The target is a nuclear transport factor 2 family protein from Propionibacteriales.

Target sequence: MEAAVNKQAAINGYAAFSAMDPEAAMKDISDSILWVVGGNNLLTGEYVGKQAVGDLWMKIVEKGFKTTPREFIAEGDKVVVLCDTELDGELGQTADVLSYDAEGKLVRFDTFGDEAVLDRVFPI

Starting minibinder sequence: SPRRPRDRTPAELFEEATEGLGREALEELVAAIPPDDDEAFDAAFKEFNRRLLSTGRFSFLDLAVVADDLRAEFRRAWEERKAAA

Here is the predicted structure of the unmutated complex.
Amino acid sequence: MEAAVNKQAAINGYAAFSAMDPEAAMKDISDSILWVVGGNNLLTGEYVGKQAVGDLWMKIVEKGFKTTPREFIAEGDKVVVLCDTELDGELGQTADVLSYDAEGKLVRFDTFGDEAVLDRVFPI
Amino acid sequence: SPRRPRDRTPAELFEEATEGLGREALEELVAAIPPDDDEAFDAAFKEFNRRLLSTGRFSFLDLAVVADDLRAEFRRAWEERKAAA
């Protein structure tokens, strides 16, 4: 969709996740979502579809995951979100890259900067 | 220990969310909402979802799938208390 529309969808999605509002958090996520987790940990891999993403979110929320977006940068079909994070009591920072389709649905999510924290919290 | 069958139906999800501790949480939160205060209703409903998520028995998707039914049940209980007041 247009960059400004994508940016607003990202803003709404992060706010809904932080507010523990499941319906709003899932509203703009595509049925074909690809969520990518890096690093070398128990969560590392690709999560396809809303069920897999919901299950992933449950695991990180169980470990106290919180994210506070500080800046949203939208261009074309992508939004980059700079976040302050907490996971299992450890503070961190991420750059999240969100890719949107022509219908304004999130079709891909990549996070950078969290690999060391994920490797420690979810050790193989 | 959380129960996580991948294939729970919307009806099963709704029942699990509104029985036992879920029912108790719903009744407690509804009791605290002032009459005709839609903002307080919305806040209480979000807190209900937060409590369900914290049990480890429901994902965000699980609750999103049944959100309309859960909200309707929450509103029914709220309206029932208003009629009794």

Every structure and binding outcome here is a prediction, with no experimental measurement behind it.

## Step 1: R4K and F60L

R4K and F60L are modeled together, and they appear to impair binding severely. In the starting design, the binder's loop residue Arg4 forms a salt bridge with target Asp55 and touches Met58. Phe60, on binder helix 4, nestles among target Phe17, Met20, Pro22, Ala25 and Trp57. The variant has no reliable bound position, so its contacts cannot be read. Leucine may be too small for this hydrophobic patch, though either edit could be responsible. The starting design remains the running best.

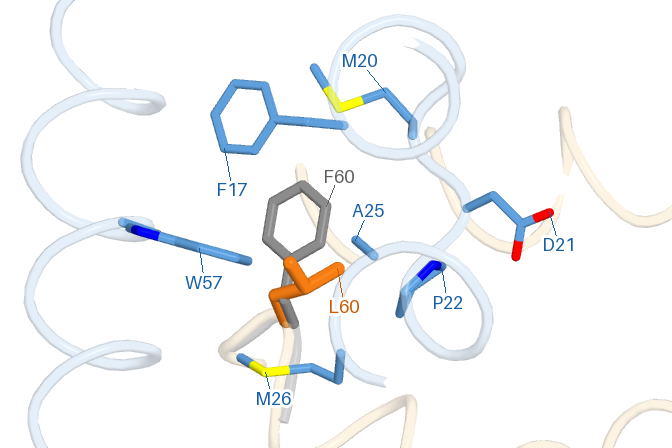
F60L is overlaid on the earlier pose near target Phe17, Met20 and Trp57, with the old side chain gray, the new one orange and target residues blue. Dashes in these pictures mark polar contacts in a single prediction; the text goes by what most predictions agree on, which may be fewer bonds.

## Step 2: F60L and L61D

F60L and L61D, when placed in the running best, shift predicted binding sharply for the worse. The binder again loses its Phe60 ring, while Leu61, which lay against target Lys50 and Gln51, becomes a short acid. No dependable complex emerges. Suspicion falls on F60L as the edit shared with step 1, but it has not been isolated.

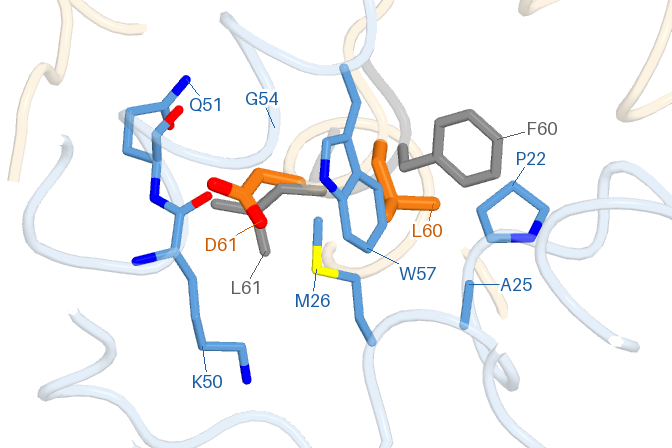
F60L and L61D are overlaid on the earlier pose near target Pro22, Lys50, Gln51 and Trp57.

## Step 3: L63Y

If L63Y is engineered into this binder, the target is expected to find it a far looser partner. Leu63 on binder helix 4 rests against target Pro22, a nonpolar ring well matched to an aliphatic side chain. With tyrosine the docking becomes uncertain, suggesting little room for a longer, rigid group with a polar tip.

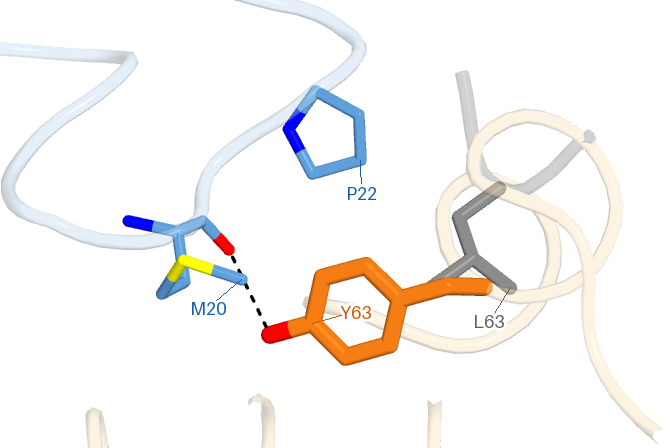
L63Y is shown with target Met20 and Pro22.

## Step 4: N49W and R50I

The modeled grip of the N49W and R50I variant loosens greatly. Both positions lie on binder helix 3, where Asn49 meets target Pro22 and Arg50 lies along target Met20. The replacements are more hydrophobic, yet the variant cannot be placed with confidence. Tryptophan may crowd the proline, or branched isoleucine may lack arginine's reach.

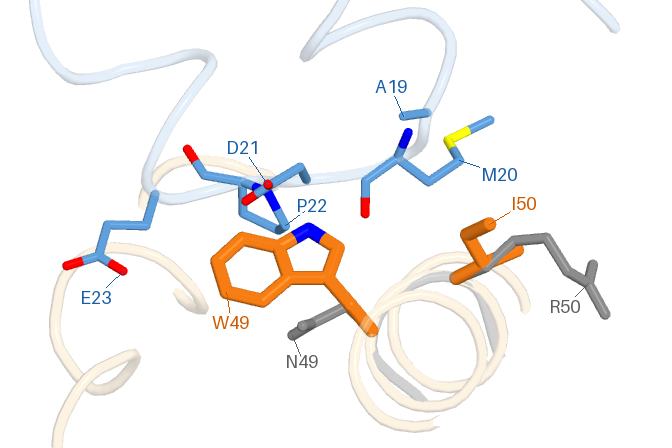
N49W and R50I are overlaid on the earlier pose near target Met20, Asp21 and Pro22.

## Step 5: F58I and F60V

F58I with F60V greatly weakens predicted binding. The binder's loop residue Phe58 only grazes target Met58, whereas Phe60 occupies the hydrophobic patch. Without the two rings, no clear binding arrangement appears. Valine leaving the patch underfilled is a likely cause, although Phe58 might also support the binder's own shape.

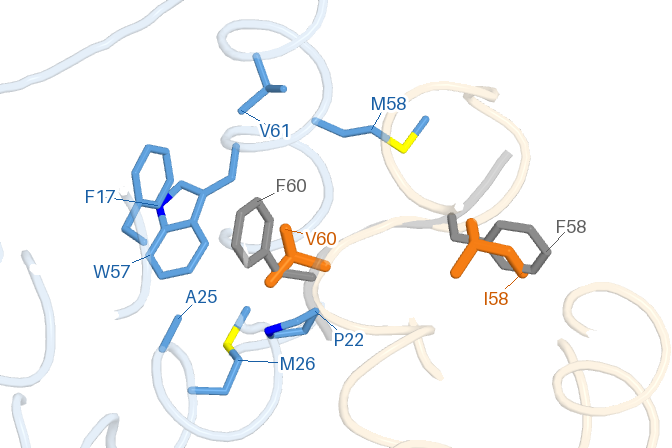
F60V and F58I are overlaid on the earlier pose near target Phe17, Trp57 and Met58.

## Step 6: R50A and L61K

When R50A and L61K are applied, contact with the target is expected to weaken greatly. Alanine removes most of the binder side chain that covered target Met20, and lysine brings a positive charge to a position beside target Lys50. Lost packing and repulsion are both plausible, but the complex is too uncertain to show either.

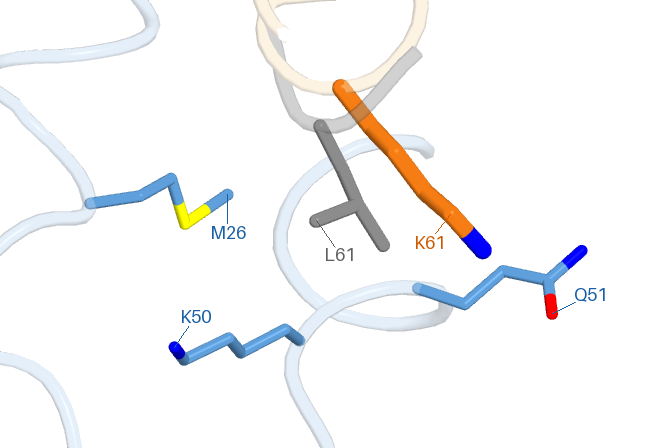
L61K is shown with target Met26, Lys50 and Gln51.

## Step 7: D62L and L63R

The modeled pair here is D62L and L63R, and it appears to impair binding severely. On binder helix 4, Asp62 only brushes target Gln51, while Leu63 covers target Pro22. The variant finds no convincing placement. A long, charged arginine probably suits the proline poorly, though D62L may contribute. The starting design is still the running best.

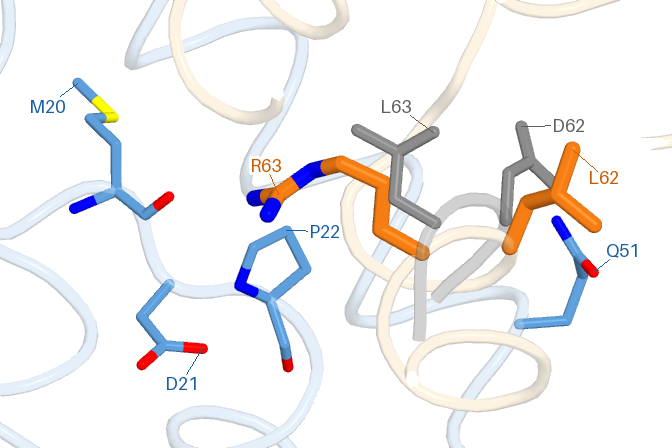
L63R and D62L are overlaid on the earlier pose near target Met20, Pro22 and Gln51.

## Step 8: L61Y

L61Y, placed in the running best, shifts predicted binding strongly for the better. Binder Tyr61 keeps leucine's contacts with target Lys50 and Gln51 and also reaches Met26. Elsewhere, binder Arg6 gains packing and a backbone hydrogen bond with target Gln51. Tyrosine may suit this mixed surface because it offers a ring to the carbon portions of these side chains and a hydroxyl to their polar surroundings. L61Y is carried forward.

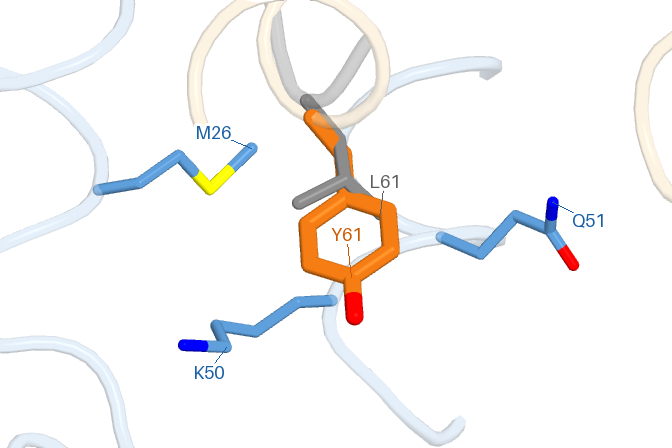
L61Y is shown with target Met26, Lys50 and Gln51.

## Step 9: Y61M

If Y61M is introduced, the target is predicted to find the binder a much looser partner. The ring lying against target Lys50 and Gln51 gives way to a flexible, nonpolar chain, and the bound arrangement becomes unreliable. Since leucine also fares poorly next to tyrosine, hydrophobicity alone seems insufficient here. The binder keeps Tyr61.

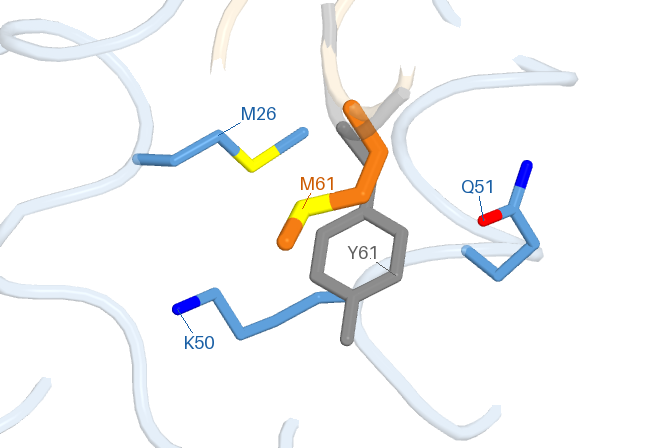
Y61M is shown with target Met26, Lys50 and Gln51.

## Step 10: L13I

The computed grip of the L13I variant tightens. Position 13 lies on binder helix 1, and neither side chain makes lasting contact with the target. The only interface change is that binder Arg6 stops packing against target Gln51, so the contacts do not explain the gain. L13I joins L61Y in the running best.

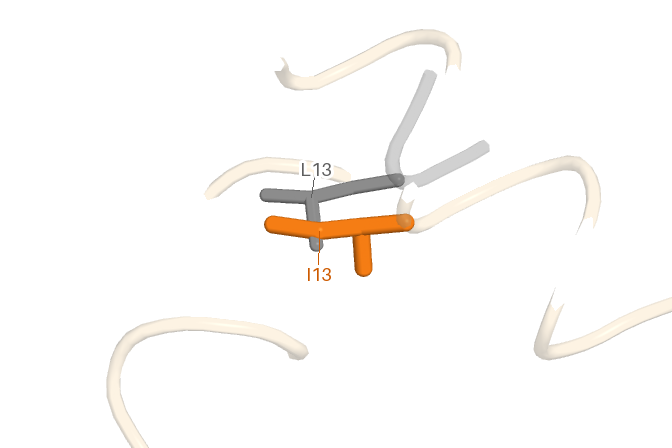
L13I is shown, with no target residue close enough to draw.

## Step 11: N49M

N49M has essentially no effect on predicted binding. Binder Met49 touches target Pro22 just as asparagine does. The position evidently tolerates a flexible, nonpolar side chain without profiting from it, and Asn49 stays.

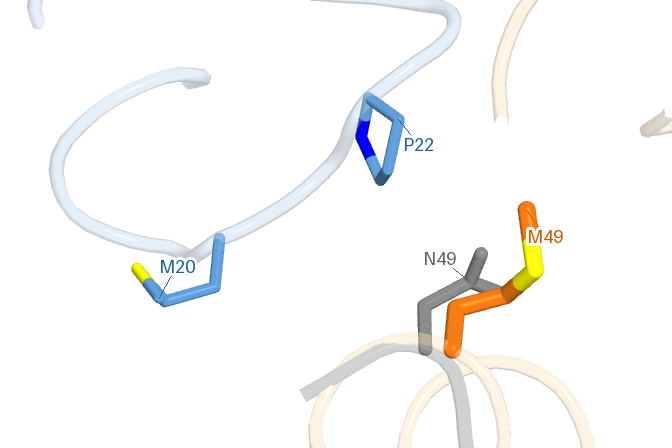
N49M is shown with target Met20 and Pro22.

## Step 12: D38E

When D38E is applied, predicted binding persists about unchanged. This residue on binder helix 3 has no stable target contact before or after. The edit keeps the charge and adds one methylene group, which probably matters little there. It is not retained.

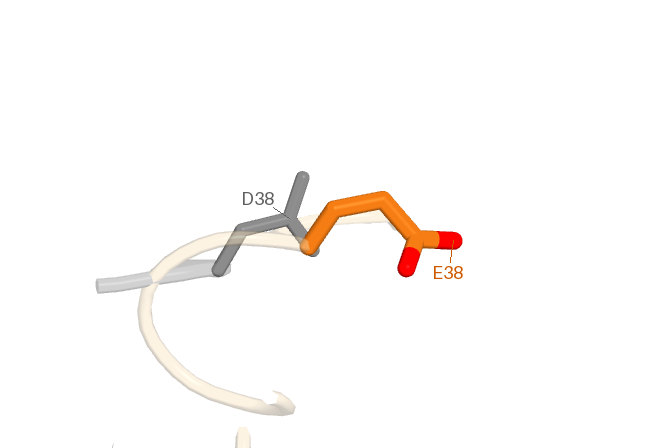
D38E is shown, with no target residue near enough to appear.

## Step 13: D42E

D42E is modeled next, and it appears to leave binding largely unaffected. This is the same conservative exchange about a turn farther along binder helix 3, and again neither acid steadily engages the target. The running best keeps Asp42.

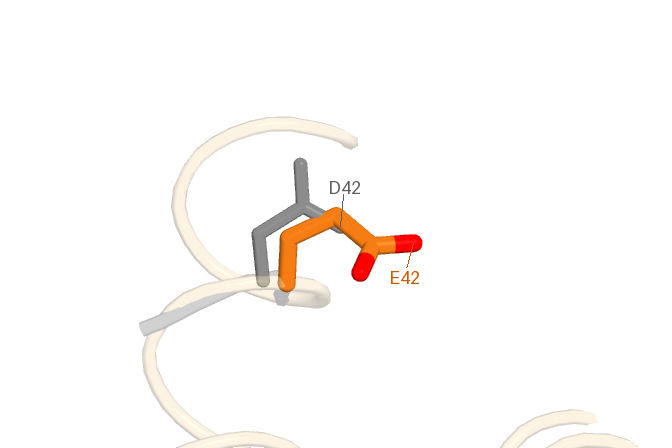
D42E is shown, with no target residue within drawing range.

## Step 14: L63F and A67K

L63F and A67K, placed in the running best, shift predicted binding very unfavorably. Both enlarge side chains on binder helix 4, where Leu63 meets target Pro22 and Ala67 meets target Glu23. No trustworthy complex results. Tyrosine, arginine and phenylalanine at position 63 have all accompanied large losses, which suggests a tight space, although A67K may share the blame here.

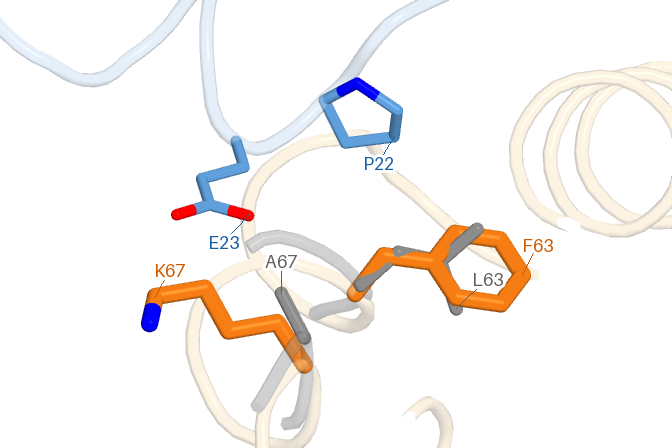
A67K and L63F are shown with target Pro22 and Glu23.

## Step 15: Y61D

If Y61D is engineered in, the target is expected to find the binder a roughly unchanged partner. In the running best, binder Tyr61 now touches only target Lys50 and Gln51. Aspartate touches both, along with Met26. Binder Leu53 and Phe60 also gain contact with target Met58, while Phe60 loses target Asp21.

An aromatic ring is therefore not essential at position 61. Tyrosine and aspartate both carry side-chain oxygen, which leucine and methionine lack, so polarity near target Lys50 and Gln51 may matter, though no hydrogen bond or salt bridge from this position confirms it. Tyr61 stays.

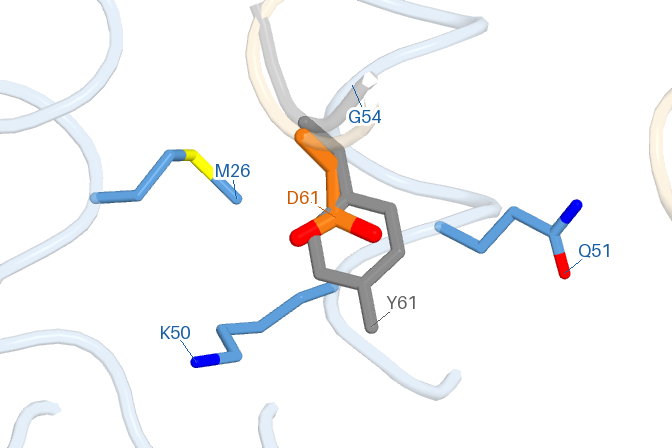
Y61D is shown with target Met26, Lys50, Gln51 and Gly54.

## Step 16: S59N and A67K

The predicted grip of the S59N and A67K variant loosens greatly. The binder's loop residue Ser59 sits against target Gly54 and Met58. Asparagine keeps Gly54, loses Met58, and forms hydrogen bonds with target Asp55 and Gln51, including the latter's backbone. Binder Lys67 keeps alanine's contact with target Glu23 and adds a salt bridge to it, but binder Arg71 loses its own bridge to that residue.

The lysine thus seems merely to replace an existing charge pair, and the new hydrogen bonds may not repay the cost of shedding water. Neither edit is isolated, and both are dropped.

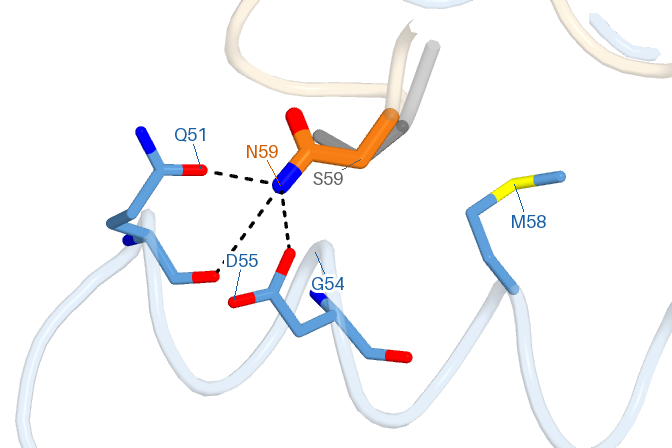
S59N is shown with target Gln51, Gly54, Asp55 and Met58.

## Step 17: A64D and V65T

A64D with V65T improves predicted binding. On binder helix 4, Ala64 touches target Pro22 and Met26. Aspartate gives up Pro22, keeps Met26 and forms a salt bridge with target Lys50. Binder position 65 has no persistent target contact as either valine or threonine. Unlike in step 16, the new charge pair leaves the bridge from binder Arg71 intact. It is a plausible source of the gain, though a contribution from V65T cannot be excluded. Both edits enter the running best.

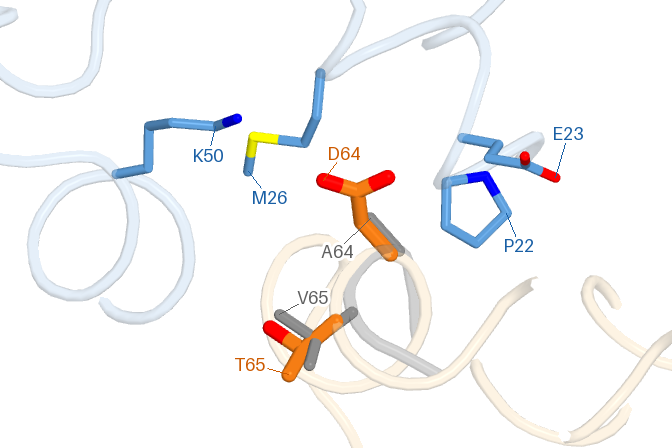
A64D and V65T are shown with target Pro22, Glu23, Met26 and Lys50.

## Step 18: L53W and Y61F

When L53W and Y61F are applied, binding is expected to weaken. Leu53 on binder helix 3 touches target Met20 and Pro22, whereas tryptophan keeps Met20 and trades Pro22 for target Met58 and Val61. Binder Phe61 retains the contacts with target Lys50 and Gln51 but has no hydroxyl.

Elsewhere, binder Ser59 gains target Met58, binder Phe60 loses target Asp21, and binder Asp64 comes close to the like-charged target Glu23. The bulky tryptophan may nudge the binder into a poorer fit, or the missing hydroxyl may matter. Neither edit is kept.

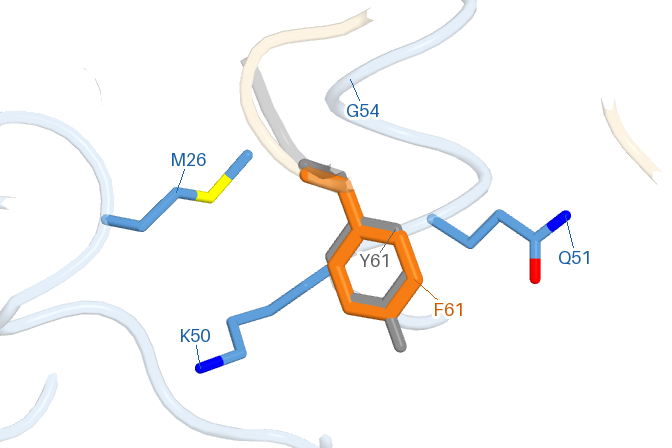
Y61F is shown with target Met26, Lys50, Gln51 and Gly54.

## Step 19: D7L and F60E

D7L and F60E are modeled together, and they appear to impair binding severely. The binder's loop residue Asp7 only skims target Gln51, but Phe60 by now contacts target Phe17, Met20, Asp21, Pro22, Ala25, Met26 and Trp57. The variant has no credible docked position. Placing a negative charge in this mostly nonpolar patch is the likelier cause, although D7L is not tested separately. Both edits are discarded.

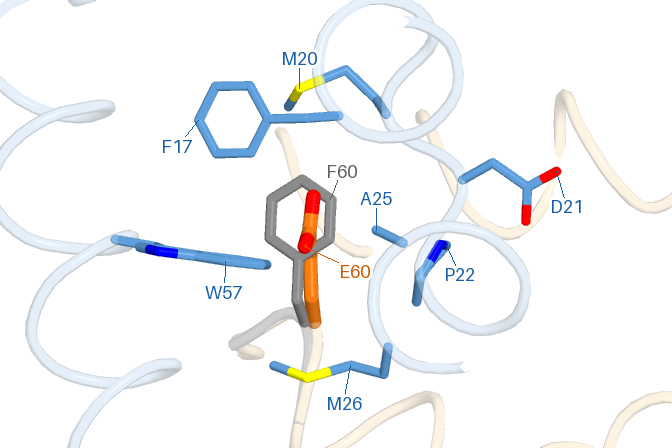
F60E is overlaid on the earlier pose near target Phe17, Met20, Met26 and Trp57.

## What the target wants from a binder

The best design overall comes from step 17. It carries L13I, L61Y, A64D and V65T, has a confidently modeled interface, and is predicted to bind far better than the starting design.

Final sequence: SPRRPRDRTPAEIFEEATEGLGREALEELVAAIPPDDDEAFDAAFKEFNRRLLSTGRFSFYDLDTVADDLRAEFRRAWEERKAAA

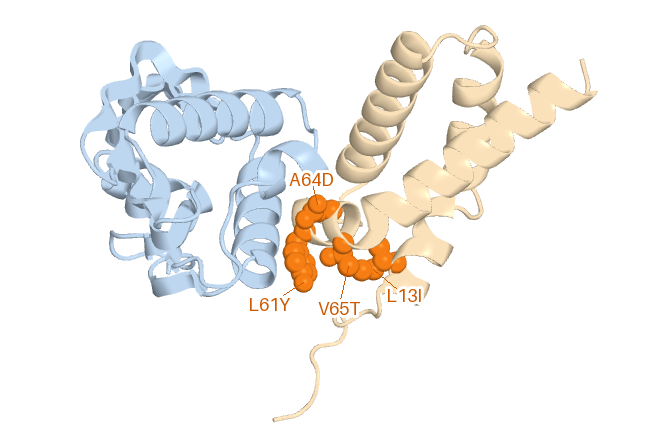
The whole final complex is shown with the target pale blue, the binder pale orange and the side chains that differ from the start as orange spheres.

The predictions favor a phenylalanine at binder position 60, seated in the hydrophobic patch around target Phe17, Met20, Pro22 and Trp57. Every replacement accompanies a large loss, though always alongside another edit. Around this anchor they favor moderate bulk, with binder Leu63 against target Pro22 and binder Leu53 against target Met20 and Pro22. Binder Arg50 also covers target Met20, and position 49 accepts asparagine or methionine.

At the edge of the patch, the predictions favor polar side chains and complementary charges. Binder position 61 does best with tyrosine or aspartate beside target Lys50 and Gln51. Salt bridges join binder Arg4 to target Asp55, binder Asp64 to target Lys50, and binder Arg71 to target Glu23, the last despite the nearby negative charge of binder Asp68.

The predictions argue against shrinking or charging binder position 60, enlarging 63, or using leucine or methionine at 61. On the weaker evidence of paired edits, they also discourage tryptophan at 49 or 53, shortening Arg50, lysine at 61, and enlarging Ser59 and Ala67. Above all, an added contact needs to be weighed against the ones it displaces.